# A minibinder for DNA polymerase III subunit delta: design review

The target was DNA polymerase III subunit delta from Candidatus Marsarchaeota group 1, possibly a single domain of it. All structures and binding effects described here were computed, and none was tested experimentally.

Target sequence: MLSIYRISLEEANKIIEEAIKKSKEIGVPMCIAVADESGNLVAFSRMDNAKITSIDIAINKAFTAAAAKRSTRDYNEIAVPGKSTFGINTTNNCRFTIIPGGLPIIFENQVIGGIGVSGGTAEQDEVVASFALERFNKLLMQETKHGE

Starting design: QRLINPRVSPEEMEAALDRFRAELRRRGASEAEADRLTAEAREMMEVSALMGMSGKVFVYPAPDGSFLPAVIPSLANQ

The predicted pose of the binder on its target:
């Protein structure tokens, strides 16, 4: 029998809230998804005027980062012609995504979920995802410090 | 009070931050902007260490000439 950490809806919604703040700051409307530790969708937001194609892309980035326990950038760098992971994006019913913008959500050396951001360049998507997790981590540190 | 995670040595952290600052200066950041972004990156690395993970810090130029930092987290393996 295993005991695991799983991101909650409340935590997922907070991460999305921080991502939206950053997306507004940089002026790029985004789709933002949070998946649990098994890659199943927990929460999703589509900002007004975000690209429709970014809906599935954000969800798939969150799935990939959570289930594979690594950023989608890590796979973008190794899933190239001539290397053994080339074609990994055709697996899992084509849900495995190698476009940067998917990050694992890590707590106490475990992946408890994943965030996926899509709507801008891969770099903008990563900036938004990173900011959201940084803000969430700071909030967790504050709660631990205050005994929540 | 801040706790330092033993997974990232002080020497490794300072070396990474030195390289990050140098890259910002090479890309045209002012001394003040480089200092501010390096301080932000240090905080990101310290938070990552307290959360039991490691991370790579990237910087991307924005259309307005500023720089946008990102931290790519990973499990602290090996």

The 78-residue binder sat on the target through its second helix, two strands and adjoining loops. On the helix, Glu43 formed a salt bridge with target Lys138, while Met44, Val47, Leu50 and Met51 lay along the target helix bearing Glu134, Asn137 and Met141. On the first strand, Phe58 rested against target Arg73, and Tyr60 hydrogen-bonded to target Arg73 and Glu126. The second strand crossed target Val127 and Leu103, and binder Leu75, just beyond it, nestled among target Ile106, Asn109, Gln110 and Val111.

Each variant combined several replacements in the running best, so no outcome could be assigned to one replacement alone.

## The second helix

With Glu43Gln and Gly52Ser, the binder was predicted to be looser than the running best, here the starting design. The variant had no reliable pose and was dropped. Glutamine lacks the charge that Glu43 had paired with target Lys138, a plausible cost. Binder Gly52 had only grazed target Asn109, though serine may also have restricted its loop.

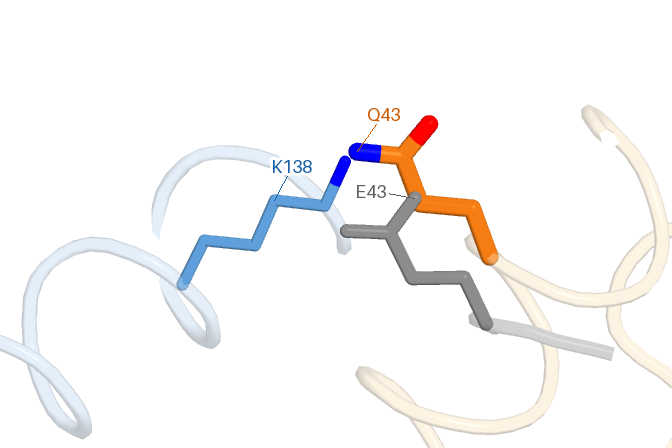
Glu43Gln beside target Lys138, with the variant laid onto the earlier pose, the old side chain gray, the new one orange and target residues blue. Only one of the repeated predictions is pictured each time, with dashes for its possible hydrogen bonds; the text follows the consensus of the predictions, so the two can differ.

Given Val47Leu and Leu50Arg, the binder was expected to bind the target better, and both were kept. Val47 had touched target Asn137 and Met141, whereas the longer leucine met target Asn137 and Lys138. Arg50 preserved leucine's contact with target Met141, presumably through its aliphatic stem, while binder Met51 lost target Phe107. A closer fit along the target helix may explain the gain.

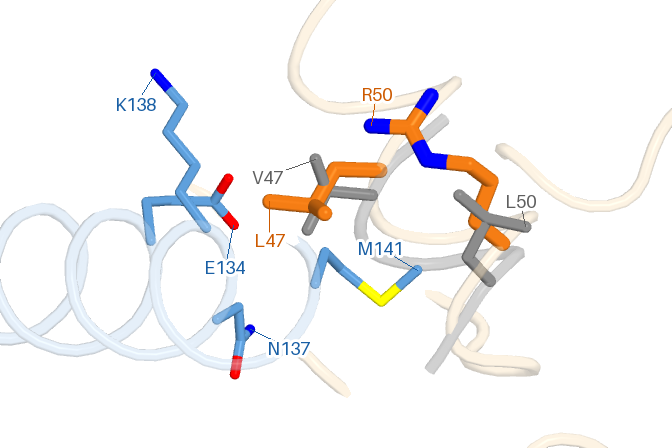
Val47Leu and Leu50Arg with target Glu134, Asn137, Lys138 and Met141.

## The strands and flanking loops

Under Leu68Gln, Ser74Ala and Leu75Ile, predicted binding was worse, and the running best stood. Gln68 still lay against target Val127 and added a hydrogen bond to target Lys22. Binder position 74 still brushed target Ile106, and Ile75 kept leucine's neighbors. The contacts did not explain the loss, although a polar amide on valine or isoleucine's earlier branching could have fitted less well.

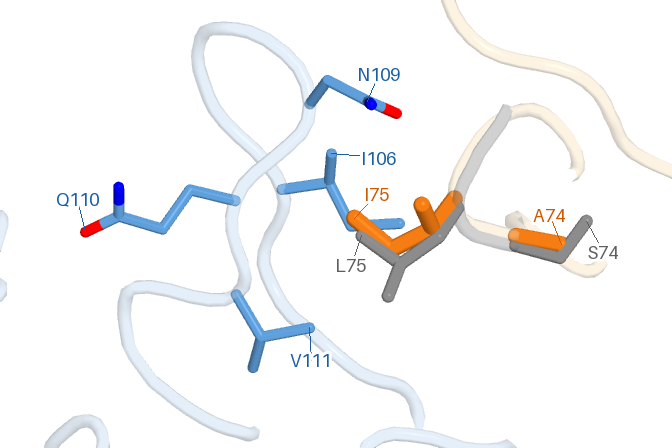
Leu75Ile and Ser74Ala with target Ile106, Asn109, Gln110 and Val111.

Phe58Leu with Leu75Glu pushed predicted binding sharply downward. No dependable pose emerged, and neither was retained. Glutamate would put a charge where Leu75 had met the nonpolar target Ile106 and Val111, while leucine at 58 removed the ring that had lain on target Arg73.

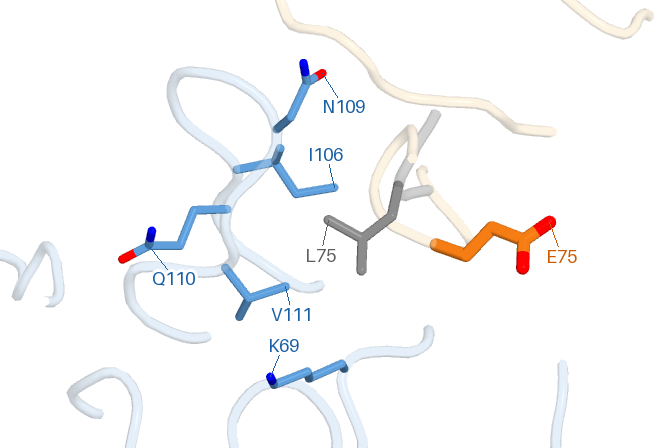
Leu75Glu with target Lys69, Ile106, Asn109, Gln110 and Val111.

The variant carrying Met51Leu and Gln78Gly was modeled as far looser than the running best and was discarded. Its placement was uncertain. Met51 had rested on target Asn137 and Met141, where a flexible, unbranched chain may fit better than leucine. Binder Gln78 had only skimmed target Lys69 and Arg70.

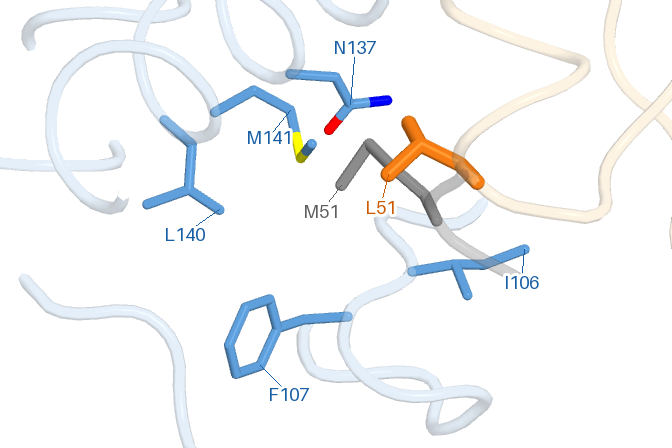
Met51Leu with target Ile106, Phe107, Asn137, Leu140 and Met141.

Once given Arg50Phe and Ile72Lys, the binder was expected to bind much worse. It could not be placed with confidence, and both were dropped. Ile72 had sat against target Leu103 and Glu126, and burying a lysine there may have cost more than pairing with the glutamate could repay. The effect of phenylalanine on binder position 50's contact with target Met141 remained unknown.

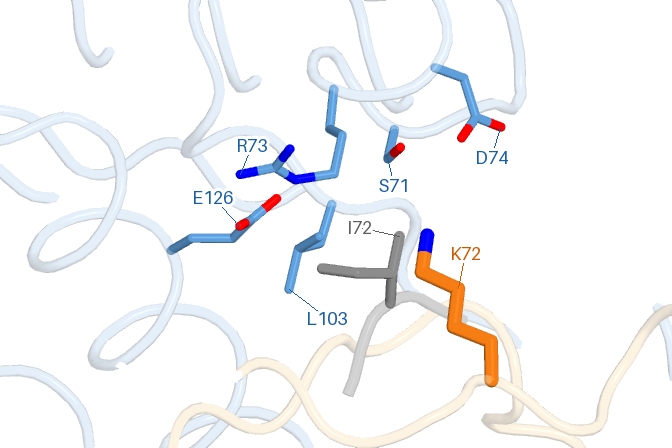
Ile72Lys, laid onto the earlier pose, with target Ser71, Arg73, Asp74, Leu103 and Glu126.

Under Arg27Asp and Met53Gly, computed binding was far worse, with no trustworthy pose, and the running best was unchanged. Arg27, on the binder's first helix, had made no lasting target contact. Met53 had covered target Ile106, so glycine probably gave up nonpolar packing and loosened the loop.

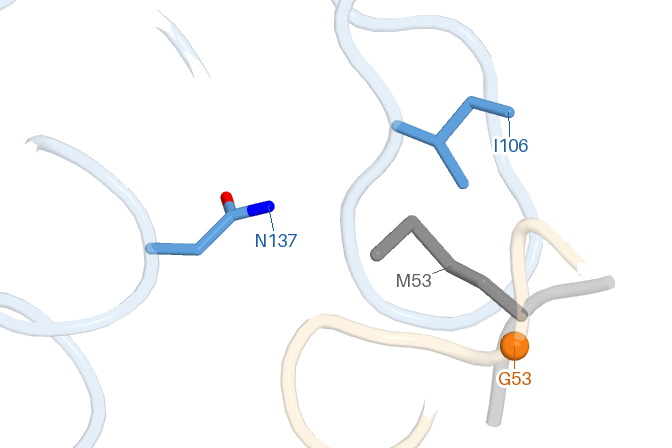
Met53Gly, laid onto the earlier pose, with target Ile106 and Asn137.

Lys56Arg and Ser74Lys moved predicted binding upward, and both were carried forward. Lys56 had lacked a steady partner, but arginine formed salt bridges with target Asp74 and Glu77, a task suited to its broad guanidinium group. That seemed the likelier source of the gain, since binder Lys74, like the serine, only grazed target Ile106.

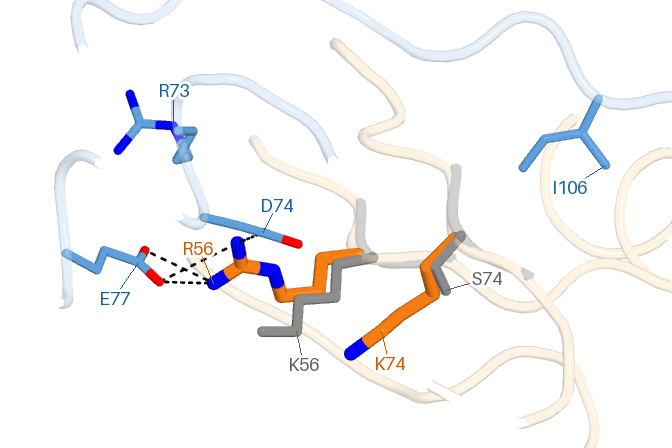
Lys56Arg and Ser74Lys with target Arg73, Asp74, Glu77 and Ile106.

With Phe58Tyr and Leu75Val, the binder was predicted to be much looser than the running best. The pose was unresolved and the pair was set aside. Valine may have been too short to fill leucine's place between target Ile106 and Val111. Tyrosine kept the ring that had met target Arg73, but its hydroxyl could also have interfered.

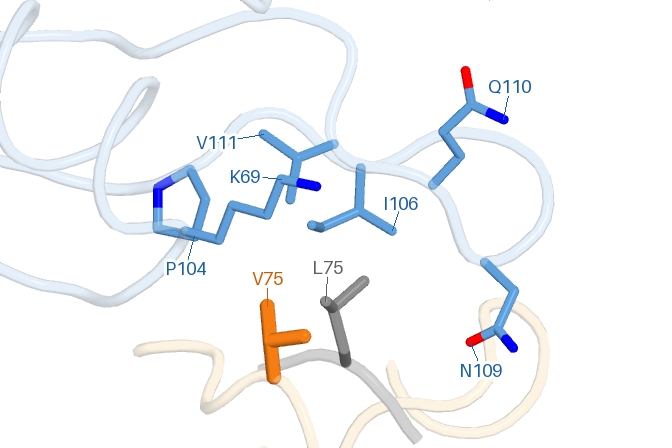
Leu75Val with target Lys69, Pro104, Ile106, Asn109, Gln110 and Val111.

Given Glu43Met and Leu68Lys, the binder was expected to bind far less well, and neither was kept. Without a reliable pose, only the old contacts offered clues. Methionine could not sustain the salt bridge to target Lys138, and lysine would bring a charge to the spot where Leu68 had covered target Val127.

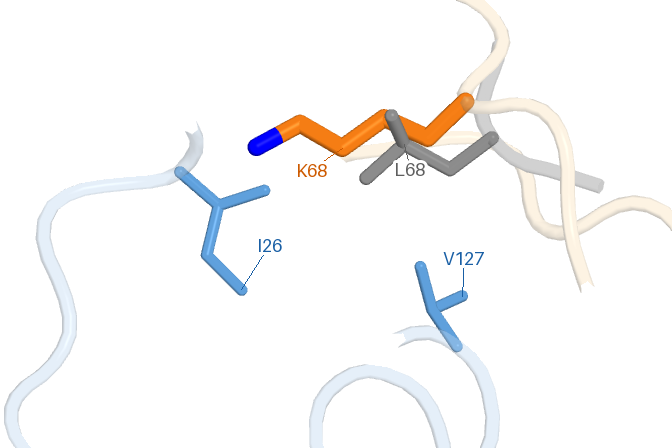
Leu68Lys, laid onto the earlier pose, with target Ile26 and Val127.

## Around the turn between the strands

Under Phe58Arg and Ser66Arg, predicted binding was better, and both joined the running best. Ser66 had made no steady contact, while arginine reached target Glu25 in a salt bridge. Arg58 lay against target Arg73 as phenylalanine had, despite their like charges, perhaps because nearby target glutamates offset the repulsion. Binder Ala70 also gained contact with target Glu126.

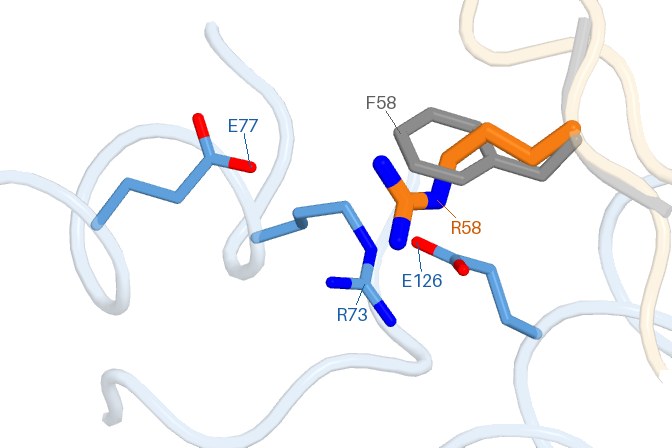
Phe58Arg with target Arg73, Glu77 and Glu126.

Together, Pro61Arg, Ala62Asp and Asp64Lys pushed computed binding upward, and all were kept. None of the old residues had held a steady contact. Arg61 still had none, Asp62 brushed target Gln124, and Lys64 brushed target Ile26. The benefit may have come indirectly from a reshaped turn: binder Arg66 now leaned on target Ile26 and hydrogen-bonded to its backbone, although binder Ala70 lost target Glu126.

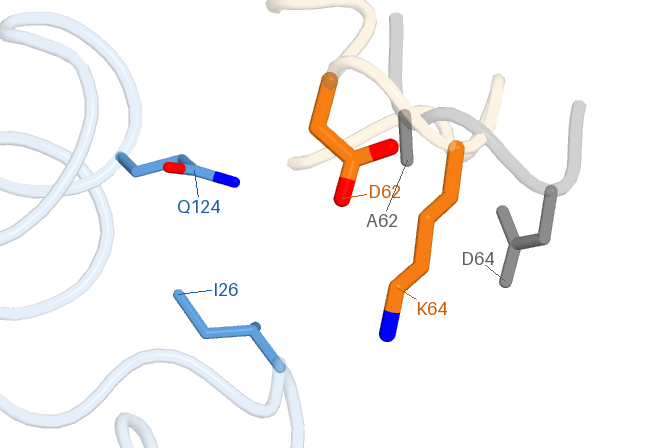
Ala62Asp and Asp64Lys with target Ile26 and Gln124.

The variant with Met53Ile, Arg66Gln and Lys74Leu was modeled as looser than the running best and was not adopted. Ile53 kept the contact with target Ile106, and Leu74 stayed as marginal as lysine near target Asp74 and Ile106. The shorter Gln66, however, lost arginine's hold on target Ile26. Binder Gln78 also lost a hydrogen bond to the backbone of target Lys69 and its packing against target Arg70. Either site could account for the decline.

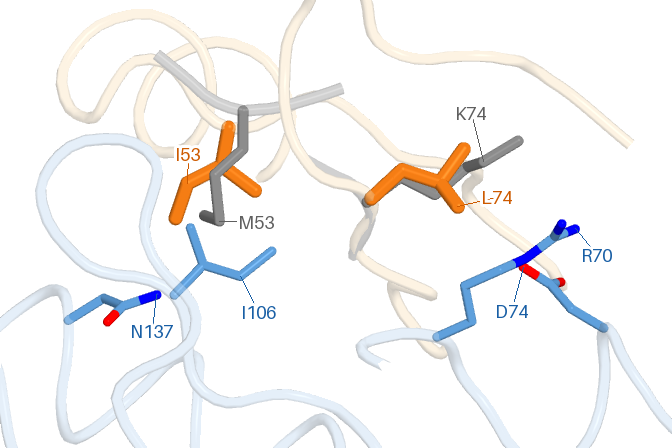
Met53Ile and Lys74Leu with target Arg70, Asp74, Ile106 and Asn137.

Given Lys64Tyr and Pro69Trp, the binder was expected to bind much worse, and both were dropped. The old residues had only skimmed target Ile26 and Val127, respectively, and the variant had no convincing pose, so contacts explained little. The bulky rings may have crowded the interface or distorted the strands.

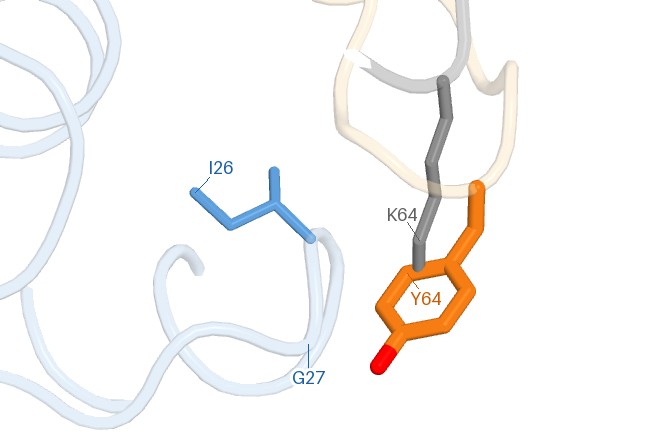
Lys64Tyr with target Ile26 and Gly27.

## The helix face, second strand and tail

Under Glu46Asn, Leu47Phe and Leu75Phe, predicted binding was far worse, leaving the pose uncertain and the running best in place. Glu46 had no steady partner, but Leu47 had fitted against target Asn137, Lys138 and Met141, and Leu75 against target Ile106 and its neighbors. Phenylalanine is also nonpolar, so its size or shape may have been the problem at either site.

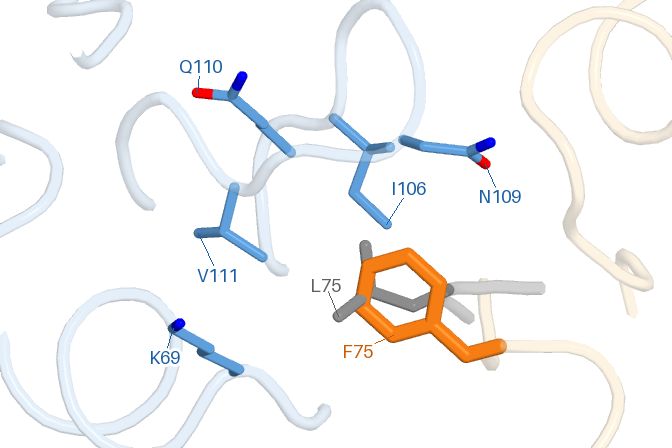
Leu75Phe with target Lys69, Ile106, Asn109, Gln110 and Val111.

Gln1Ser and Pro69Ile raised predicted binding, and both were retained. Binder position 1 had no steady contact before or after, and Ile69 only grazed target Val127, as proline had. Elsewhere, binder Asp62 settled against target Gln124 and binder Pro63 against target Thr121. Isoleucine favors strands and restores the backbone NH that proline lacks, which may have seated the turn better.

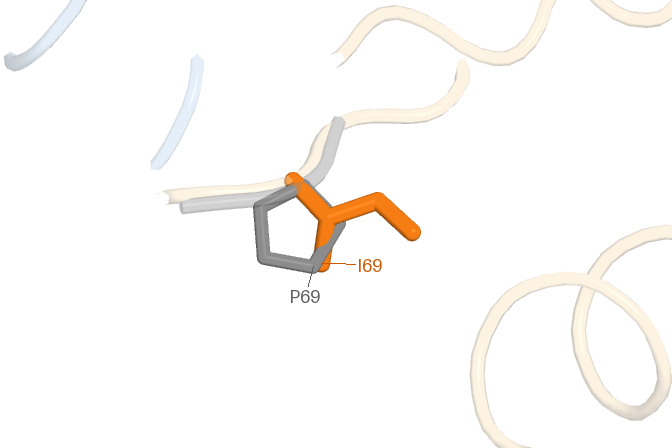
Pro69Ile, with no target residue close enough to be drawn.

With Ile72Pro and Leu75Arg, the binder was predicted to be far looser than the running best, and neither was kept. Pro72 retained target Glu126 but lost target Leu103. Arg75 retained target Ile106 and Asn109 but lost target Gln110 and Val111. Binder Pro73 gained target Leu133, and binder Lys74 no longer sat near the like charge of target Arg70, but binder Val71 and Gln78 lost their packing on target Glu134 and Arg70, respectively. The lost nonpolar packing probably outweighed the gains.

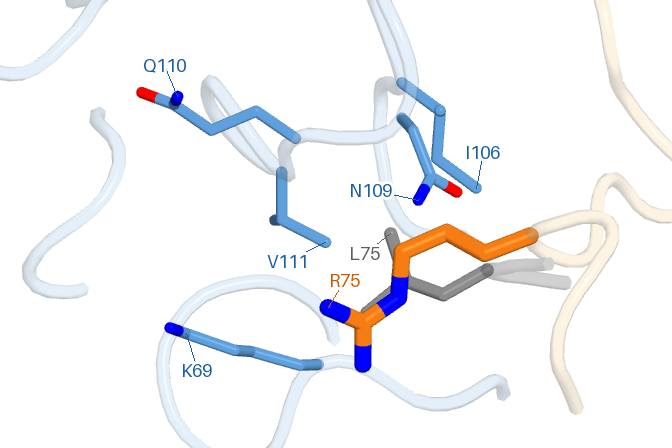
Leu75Arg with target Lys69, Ile106, Asn109, Gln110 and Val111.

## The whole interface

The best design overall carried Gln1Ser, Val47Leu, Leu50Arg, Lys56Arg, Phe58Arg, Pro61Arg, Ala62Asp, Asp64Lys, Ser66Arg, Pro69Ile and Ser74Lys. It was predicted to bind far better than the start, with a confidently modeled interface.

Final design: SRLINPRVSPEEMEAALDRFRAELRRRGASEAEADRLTAEAREMMELSARMGMSGRVRVYRDPKGRFLIAVIPKLANQ

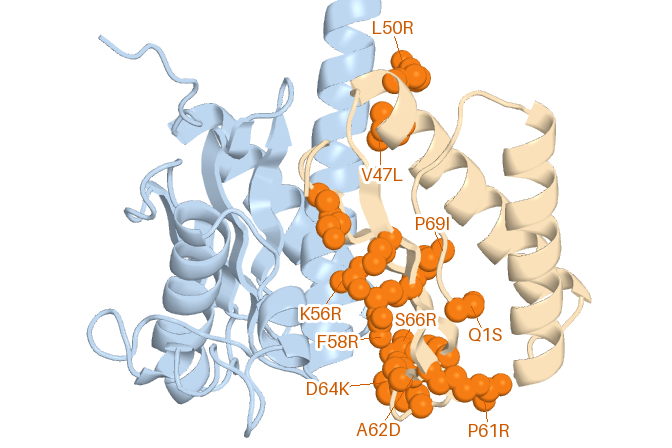
The final complex, with the target pale blue, the binder pale orange and side chains that differ from the start as orange spheres.

The predictions favored preserving a closely fitted nonpolar center: binder Leu75 against target Ile106 and Val111, binder Ile72 and Pro73 on target Leu103, and binder Leu68 on target Val127. Binder Leu47 and Met51 covered target Asn137 and Met141, and binder Met53 covered target Ile106. The polar anchors included an acid at binder position 43 for target Lys138. Binder Tyr60 and the backbones of Val71 and Ala76 supplied hydrogen bonds, though these residues were never varied.

Around that center, the predictions favored designs with arginine at binder position 56 for target Glu77, at 58 against target Arg73 and at 66 for the backbone of target Ile26, along with a strand-forming isoleucine at 69. They disfavored every variant that replaced binder Leu75, even conservatively, as well as those with polar or charged residues at 68, lysine or proline at 72, a neutral residue at 43, substitutes for Met51 or Met53, or large rings at 47 or 69. Each of these preferences was inferred from replacements made in combination.